Engineer: The target is a bacterial BrnT family toxin: MKFDWDENKNQANFEKHGIYFQETIEVFKNNYFTWIDDRIDYGEVREITIGELKKNIIIILVHTNRLDIVRIISARKANKRERRKYYEY

The starting minibinder is: QKIKIIVPDSEDTEFELYFYNADPEEIESMYRLFLLFASNGVSVFSVHLKNGSSFEFRKVKKKQ

Analyst: All structures and binding changes here are computed predictions, not observations.

Engineer: The first round is F45Y, in the binder's third strand, where F45 rests against target F33. Is the variant predicted to bind less or more avidly than the start?

Analyst: Far less avidly, and no reliable bound pose emerges. Tyrosine adds only a hydroxyl, so this site may lack room for it or a hydrogen-bond partner.

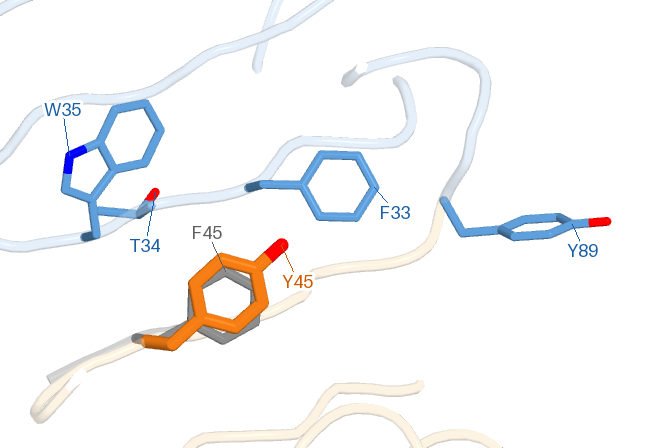
Binder edit F45Y near target F33, T34, W35 and Y89, with the old side chain gray, the new one orange and target residues blue. In every panel, a dashed line is a polar contact in that particular model; only those that persist from model to model count as bonds in the text.

Engineer: Binder V44 touches target I36 and pairs with its backbone, S46 pairs with target T34, and L49 touches target N31. Predicted gain, loss or no change from V44I, S46K and L49K together?

Analyst: Loss. I44 keeps its packing but loses its backbone hydrogen bond, K46 stays paired, and K49 only grazes target N31 and Y89. The strand may fit less snugly, but this round cannot single out an edit.

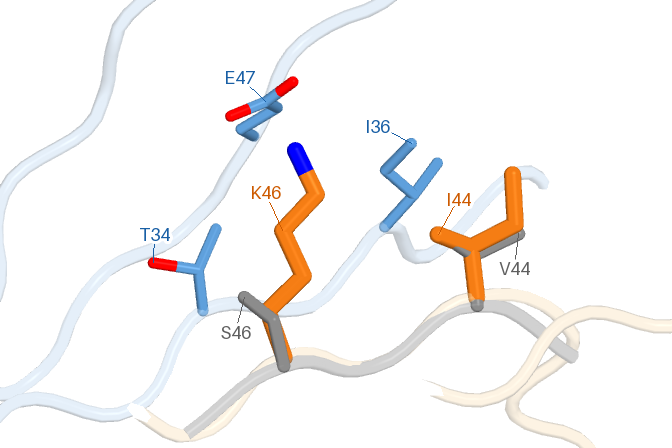
Binder edits S46K and V44I near target T34, I36 and E47.

Engineer: Next come F45H, L49R and K50D. Besides the F45 and L49 contacts, this involves binder K50, which touches target N30 and makes a backbone hydrogen bond to N31. Does the modelled complex strengthen or weaken?

Analyst: It weakens greatly, with no dependable pose. Making two hydrophobic contacts polar could contribute, as could reversing a charge.

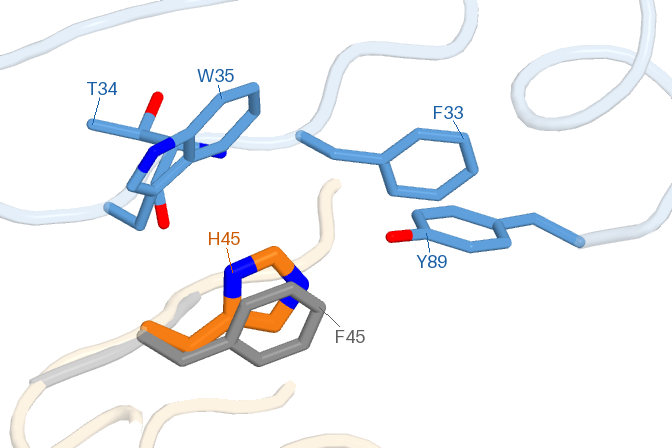
Binder edit F45H near target F33, T34, W35 and Y89.

Engineer: Would F45N, replacing the ring against target F33, be expected to compromise the binder's hold?

Analyst: Yes, severely, and its placement becomes uncertain. A small polar amide probably cannot replace aromatic packing.

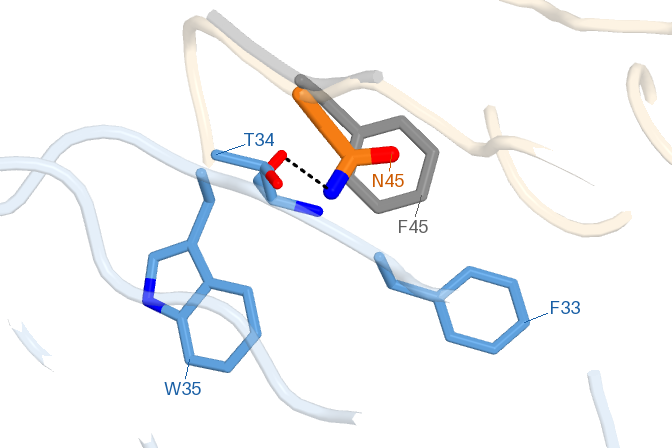
Binder edit F45N near target F33, T34 and W35.

Engineer: Now S46K alone, where serine pairs with the backbone of target T34. Is predicted binding less or more avid?

Analyst: About equally avid, so serine stays. K46 keeps the pairing, packs against target T34 and forms a salt bridge with target E47. The cost of restraining and desolvating lysine may cancel those additions.

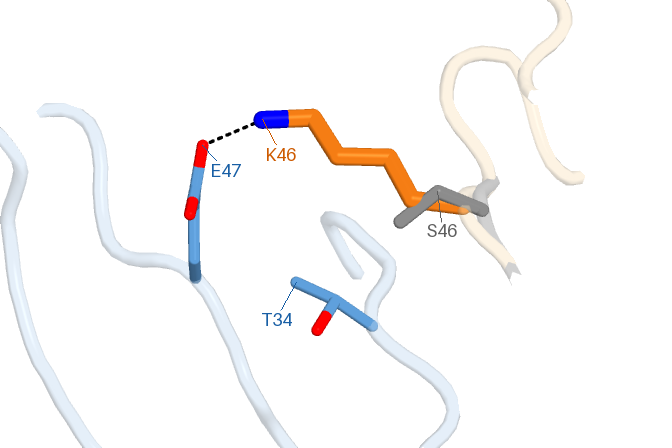
Binder edit S46K near target T34 and E47.

Engineer: F45S puts serine in place of the ring contacting target F33. Gain, loss or no change in predicted binding?

Analyst: Loss, with no trustworthy pose. Missing aromatic packing is again the likely cause, though the contacts don't explain why serine costs less than tyrosine or asparagine.

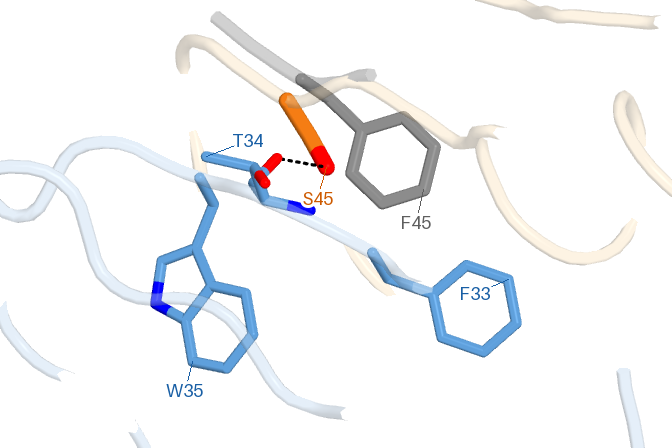
Binder edit F45S near target F33, T34 and W35.

Engineer: Binder H48 lies against target Y32, and their backbones hydrogen-bond. Does H48M strengthen or weaken the computed complex?

Analyst: It weakens it, leaving the pose unsettled. Methionine offers the same backbone, which suggests that histidine's flat ring matters against the tyrosine.

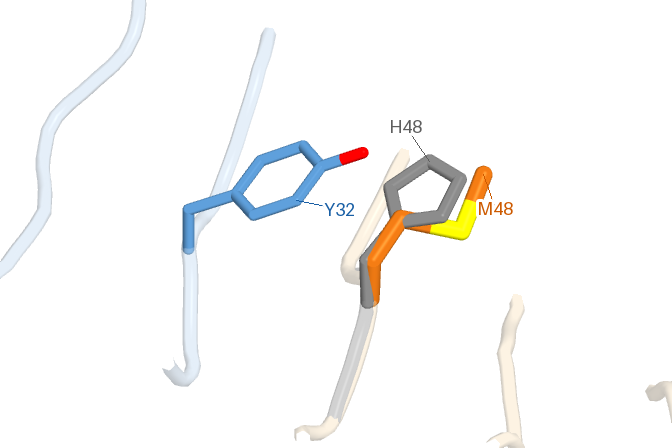
Binder edit H48M near target Y32.

Engineer: Binder V42 grazes target W35, V44 pairs with target I36, and K50 meets target N30 and N31. Would V42M, V44W and K50Y likely compromise the hold?

Analyst: Yes, the predicted hold loosens, and no clear pose remains. The bulkier side chains may crowd the interface, but their effects cannot be separated.

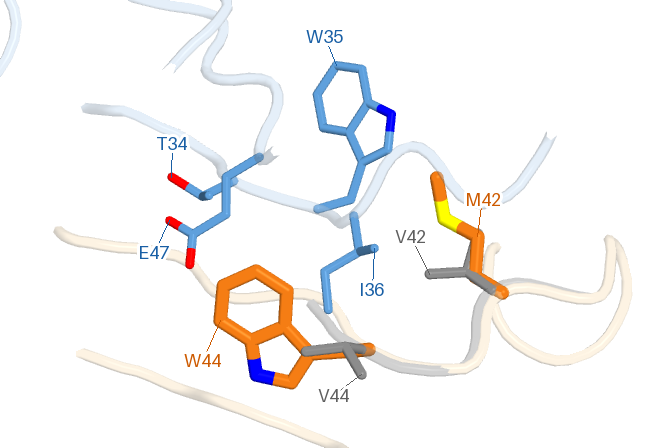
Binder edits V44W and V42M near target T34, W35, I36 and E47.

Engineer: With V44I alone, at the valine that packs and pairs with target I36, should we expect less or more avid binding?

Analyst: About the same, so valine stays. I44 preserves both interactions, probably because it is also a beta-branched hydrophobic residue suited to a strand. With V44I and S46K each neutral, suspicion for their earlier loss falls on L49K or the combination.

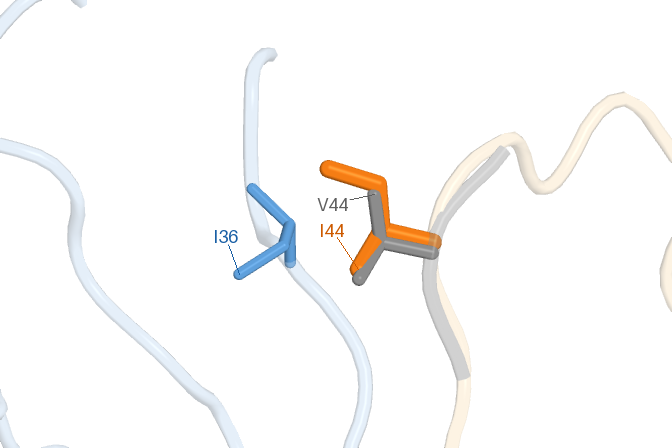
Binder edit V44I near target I36.

Engineer: L36, in the binder's first helix, skims target Y89, while V44 and S46 pair with target I36 and T34. Predicted gain, loss or no change from L36F, V44Y and S46T?

Analyst: Loss. F36 packs against target Y89, and T46 adds a hydrogen bond to the backbone of target T34. Y44 contacts target W35 and I36 but loses its backbone pairing, which may outweigh the new contacts.

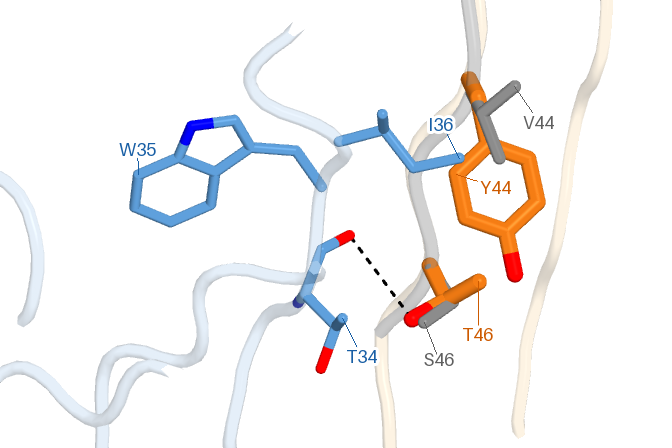
Binder edits V44Y and S46T near target T34, W35 and I36.

Engineer: Does V42D, at the loop valine lightly touching target W35, strengthen or weaken the modelled complex?

Analyst: It weakens it. D42 merely brushes target I36. A carboxylate without a partner probably suits this hydrophobic neighbourhood poorly.

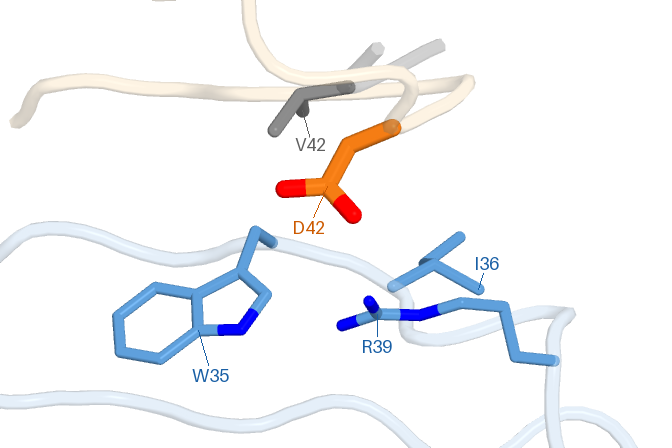
Binder edit V42D near target W35, I36 and R39.

Engineer: In the binder's helix, F37 leans on target Y89. Would F37Y likely compromise the hold?

Analyst: No, the predicted hold tightens greatly, making this the best design so far. Y37 packs against target W35 instead, while binder L33 gains target F33 and binder V42 settles against target W35. The hydroxyl may favor a different seating of the helix over this aromatic patch.

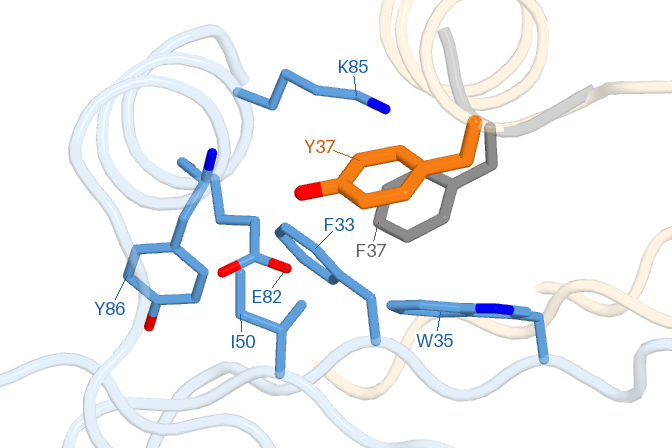
Binder edit F37Y near target F33, W35, I50, E82, K85 and Y86, with the old binder laid onto the new pose.

Engineer: On that design come Y37M, F45I and H48W. Y37 touches target W35, F45 touches target F33 and W35, and H48 packs and pairs with target Y32. Is predicted binding less or more avid?

Analyst: Far less avid, without a credible pose. Replacing all these rings probably spoils the fit against the target's aromatics, though no edit is isolated.

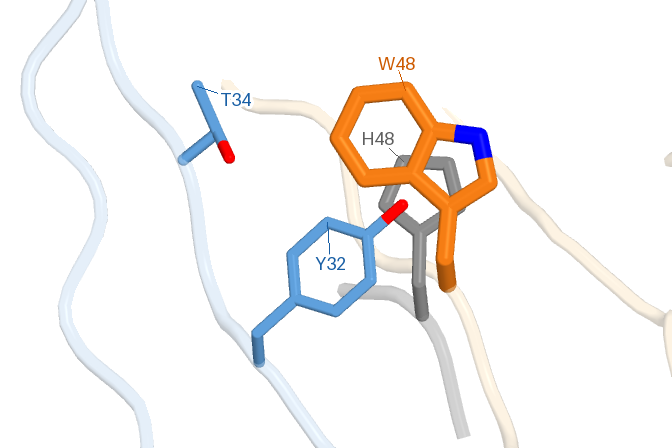
Binder edit H48W near target Y32 and T34.

Engineer: Computed gain, loss or no change from S46T alone, at the serine paired with target T34?

Analyst: Gain, so T46 joins Y37 in the best design so far. The backbone pairing is unchanged, so contacts don't explain it. Threonine's preference for strands may steady the binding edge.

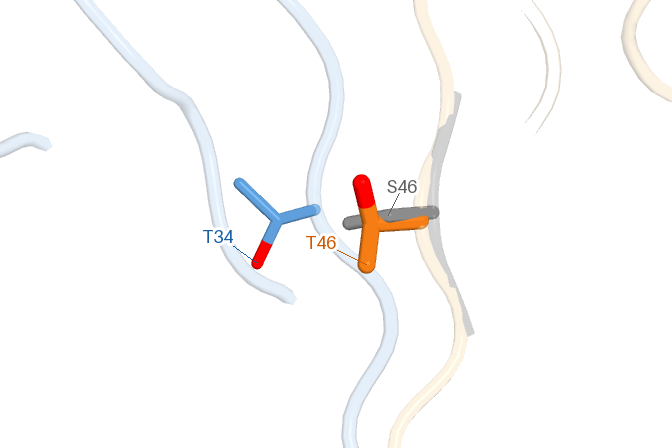
Binder edit S46T near target T34.

Engineer: N40, in the binder's helix, just reaches target K85. Does N40D strengthen or weaken the predicted complex?

Analyst: It weakens it. D40 makes a backbone hydrogen bond to target R39, and binder M30 gains packing against target Y89. The new charge forms no salt bridge, so its desolvation may go unrewarded.

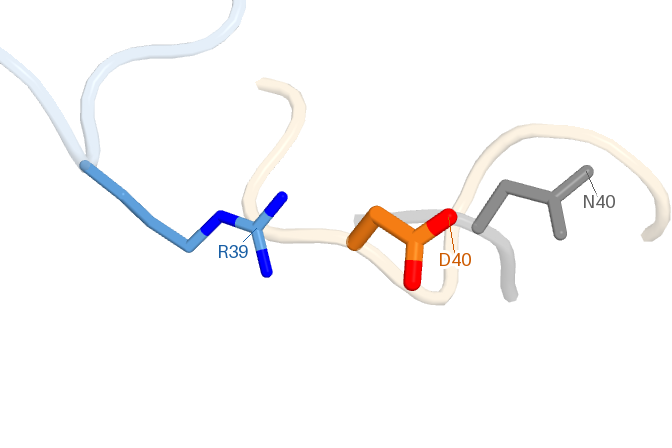
Binder edit N40D near target R39, with the old binder laid onto the new pose.

Engineer: In the best design so far, M30 and N40 lightly touch target Y89 and K85 respectively, and loop residue S43 hydrogen-bonds to target D38. Would M30L, N40D and S43K likely compromise the hold?

Analyst: No, the hold is predicted to tighten, and all three carry forward. L30 packs against target Y89, D40 forms salt bridges with target R81 and K85, and K43 forms one with target D38. Since N40D alone loses ground, its companions may position it better or supply the gain themselves.

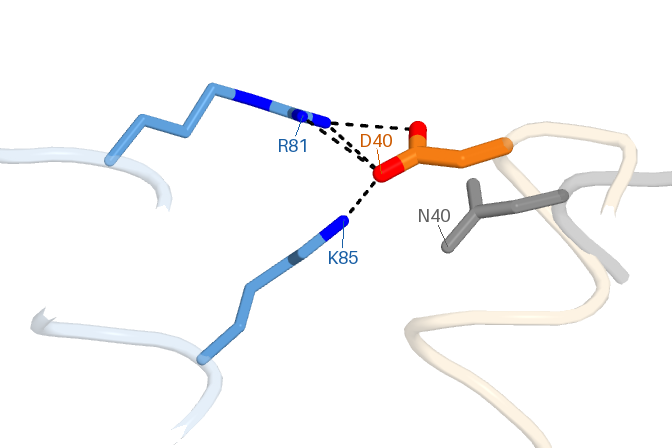
Binder edit N40D near target R81 and K85.

Engineer: Binder K50 sits in a loop against target N30, with a backbone hydrogen bond to target N31. Predicted gain, loss or no change from K50S?

Analyst: Essentially no change, so lysine stays. S50 retains both contacts and adds a hydrogen bond to target N31. The long charged side chain appears dispensable.

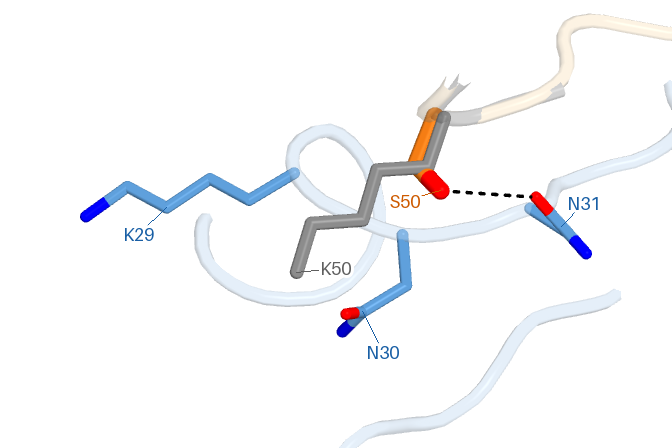
Binder edit K50S near target K29, N30 and N31.

Engineer: Binder E26 hydrogen-bonds to target Y89, Y37 now contacts target F33, W35 and K85, and D40 bridges target R81 and K85. Do E26Q, Y37F and D40V strengthen or weaken the modelled complex?

Analyst: They weaken it greatly. Q26 and V40 make no lasting contact, F37 retains only target W35, and binder L36 loses its packing against target E88. The helix probably relies on these polar groups, though their shares here are unknown.

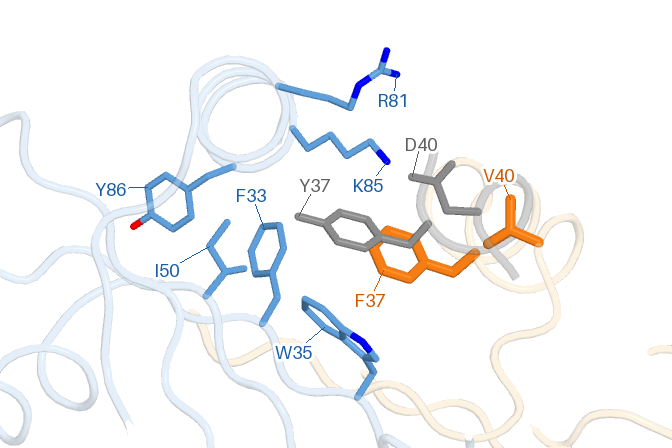
Binder edits Y37F and D40V near target F33, W35, I50, R81, K85 and Y86.

Engineer: In the best design so far, F45 lies against target F33 and W35. Would F45N likely compromise the hold here?

Analyst: Yes, the predicted loss is large, and the binder has no well-defined placement. The improvements elsewhere apparently cannot cover for this ring.

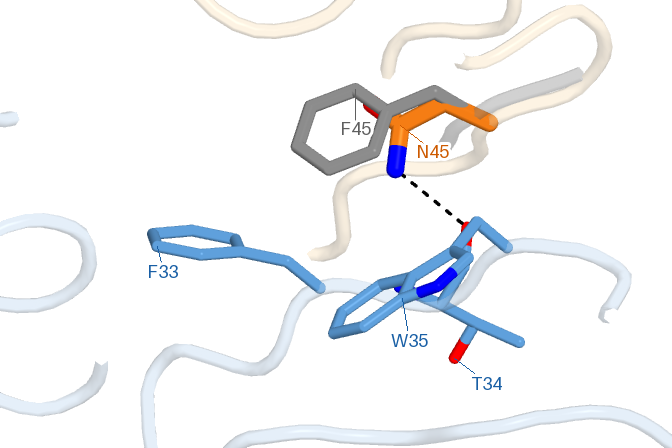
Binder edit F45N near target F33, T34 and W35.

Engineer: Which design is best overall?

Analyst: The one carrying M30L, F37Y, N40D, S43K and S46T, predicted to bind far better than the start and with a confidently modelled interface: QKIKIIVPDSEDTEFELYFYNADPEEIESLYRLFLLYASDGVKVFTVHLKNGSSFEFRKVKKKQ

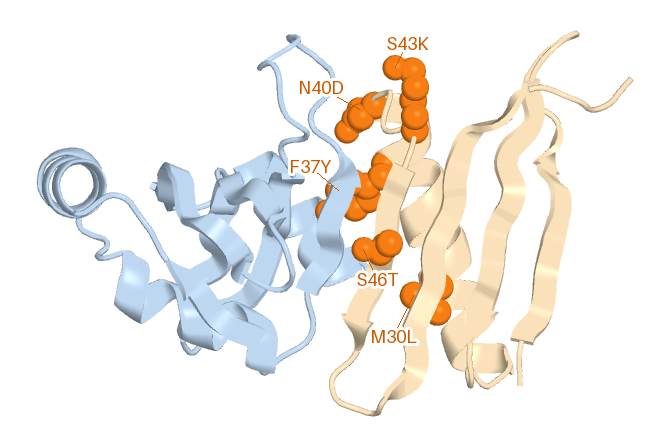
The whole final complex, with the target pale blue, the binder pale orange and side chains that differ from the start as orange spheres.

Engineer: What does this target want from a binder?

Analyst: The predictions favor a strand whose positions 44, 46 and 48 pair with the backbone of target I36, T34 and Y32. They prefer valine or isoleucine at 44, threonine at 46, histidine at 48 and, most consistently, phenylalanine at 45 against target F33 and W35.

They also favor a helix placing Y37 on that aromatic patch and, as a set, L30 against target Y89, D40 beside target R81 and K85, and loop residue K43 beside target D38. Binder position 50 accepts lysine or serine.

They argue against replacing binder F45 or H48, putting aspartate at 42, or adding D40 alone. Less certainly, because the edits come in groups, they disfavor large aromatics at 44, positive charge at 49 and stripping the helix of its polar contacts.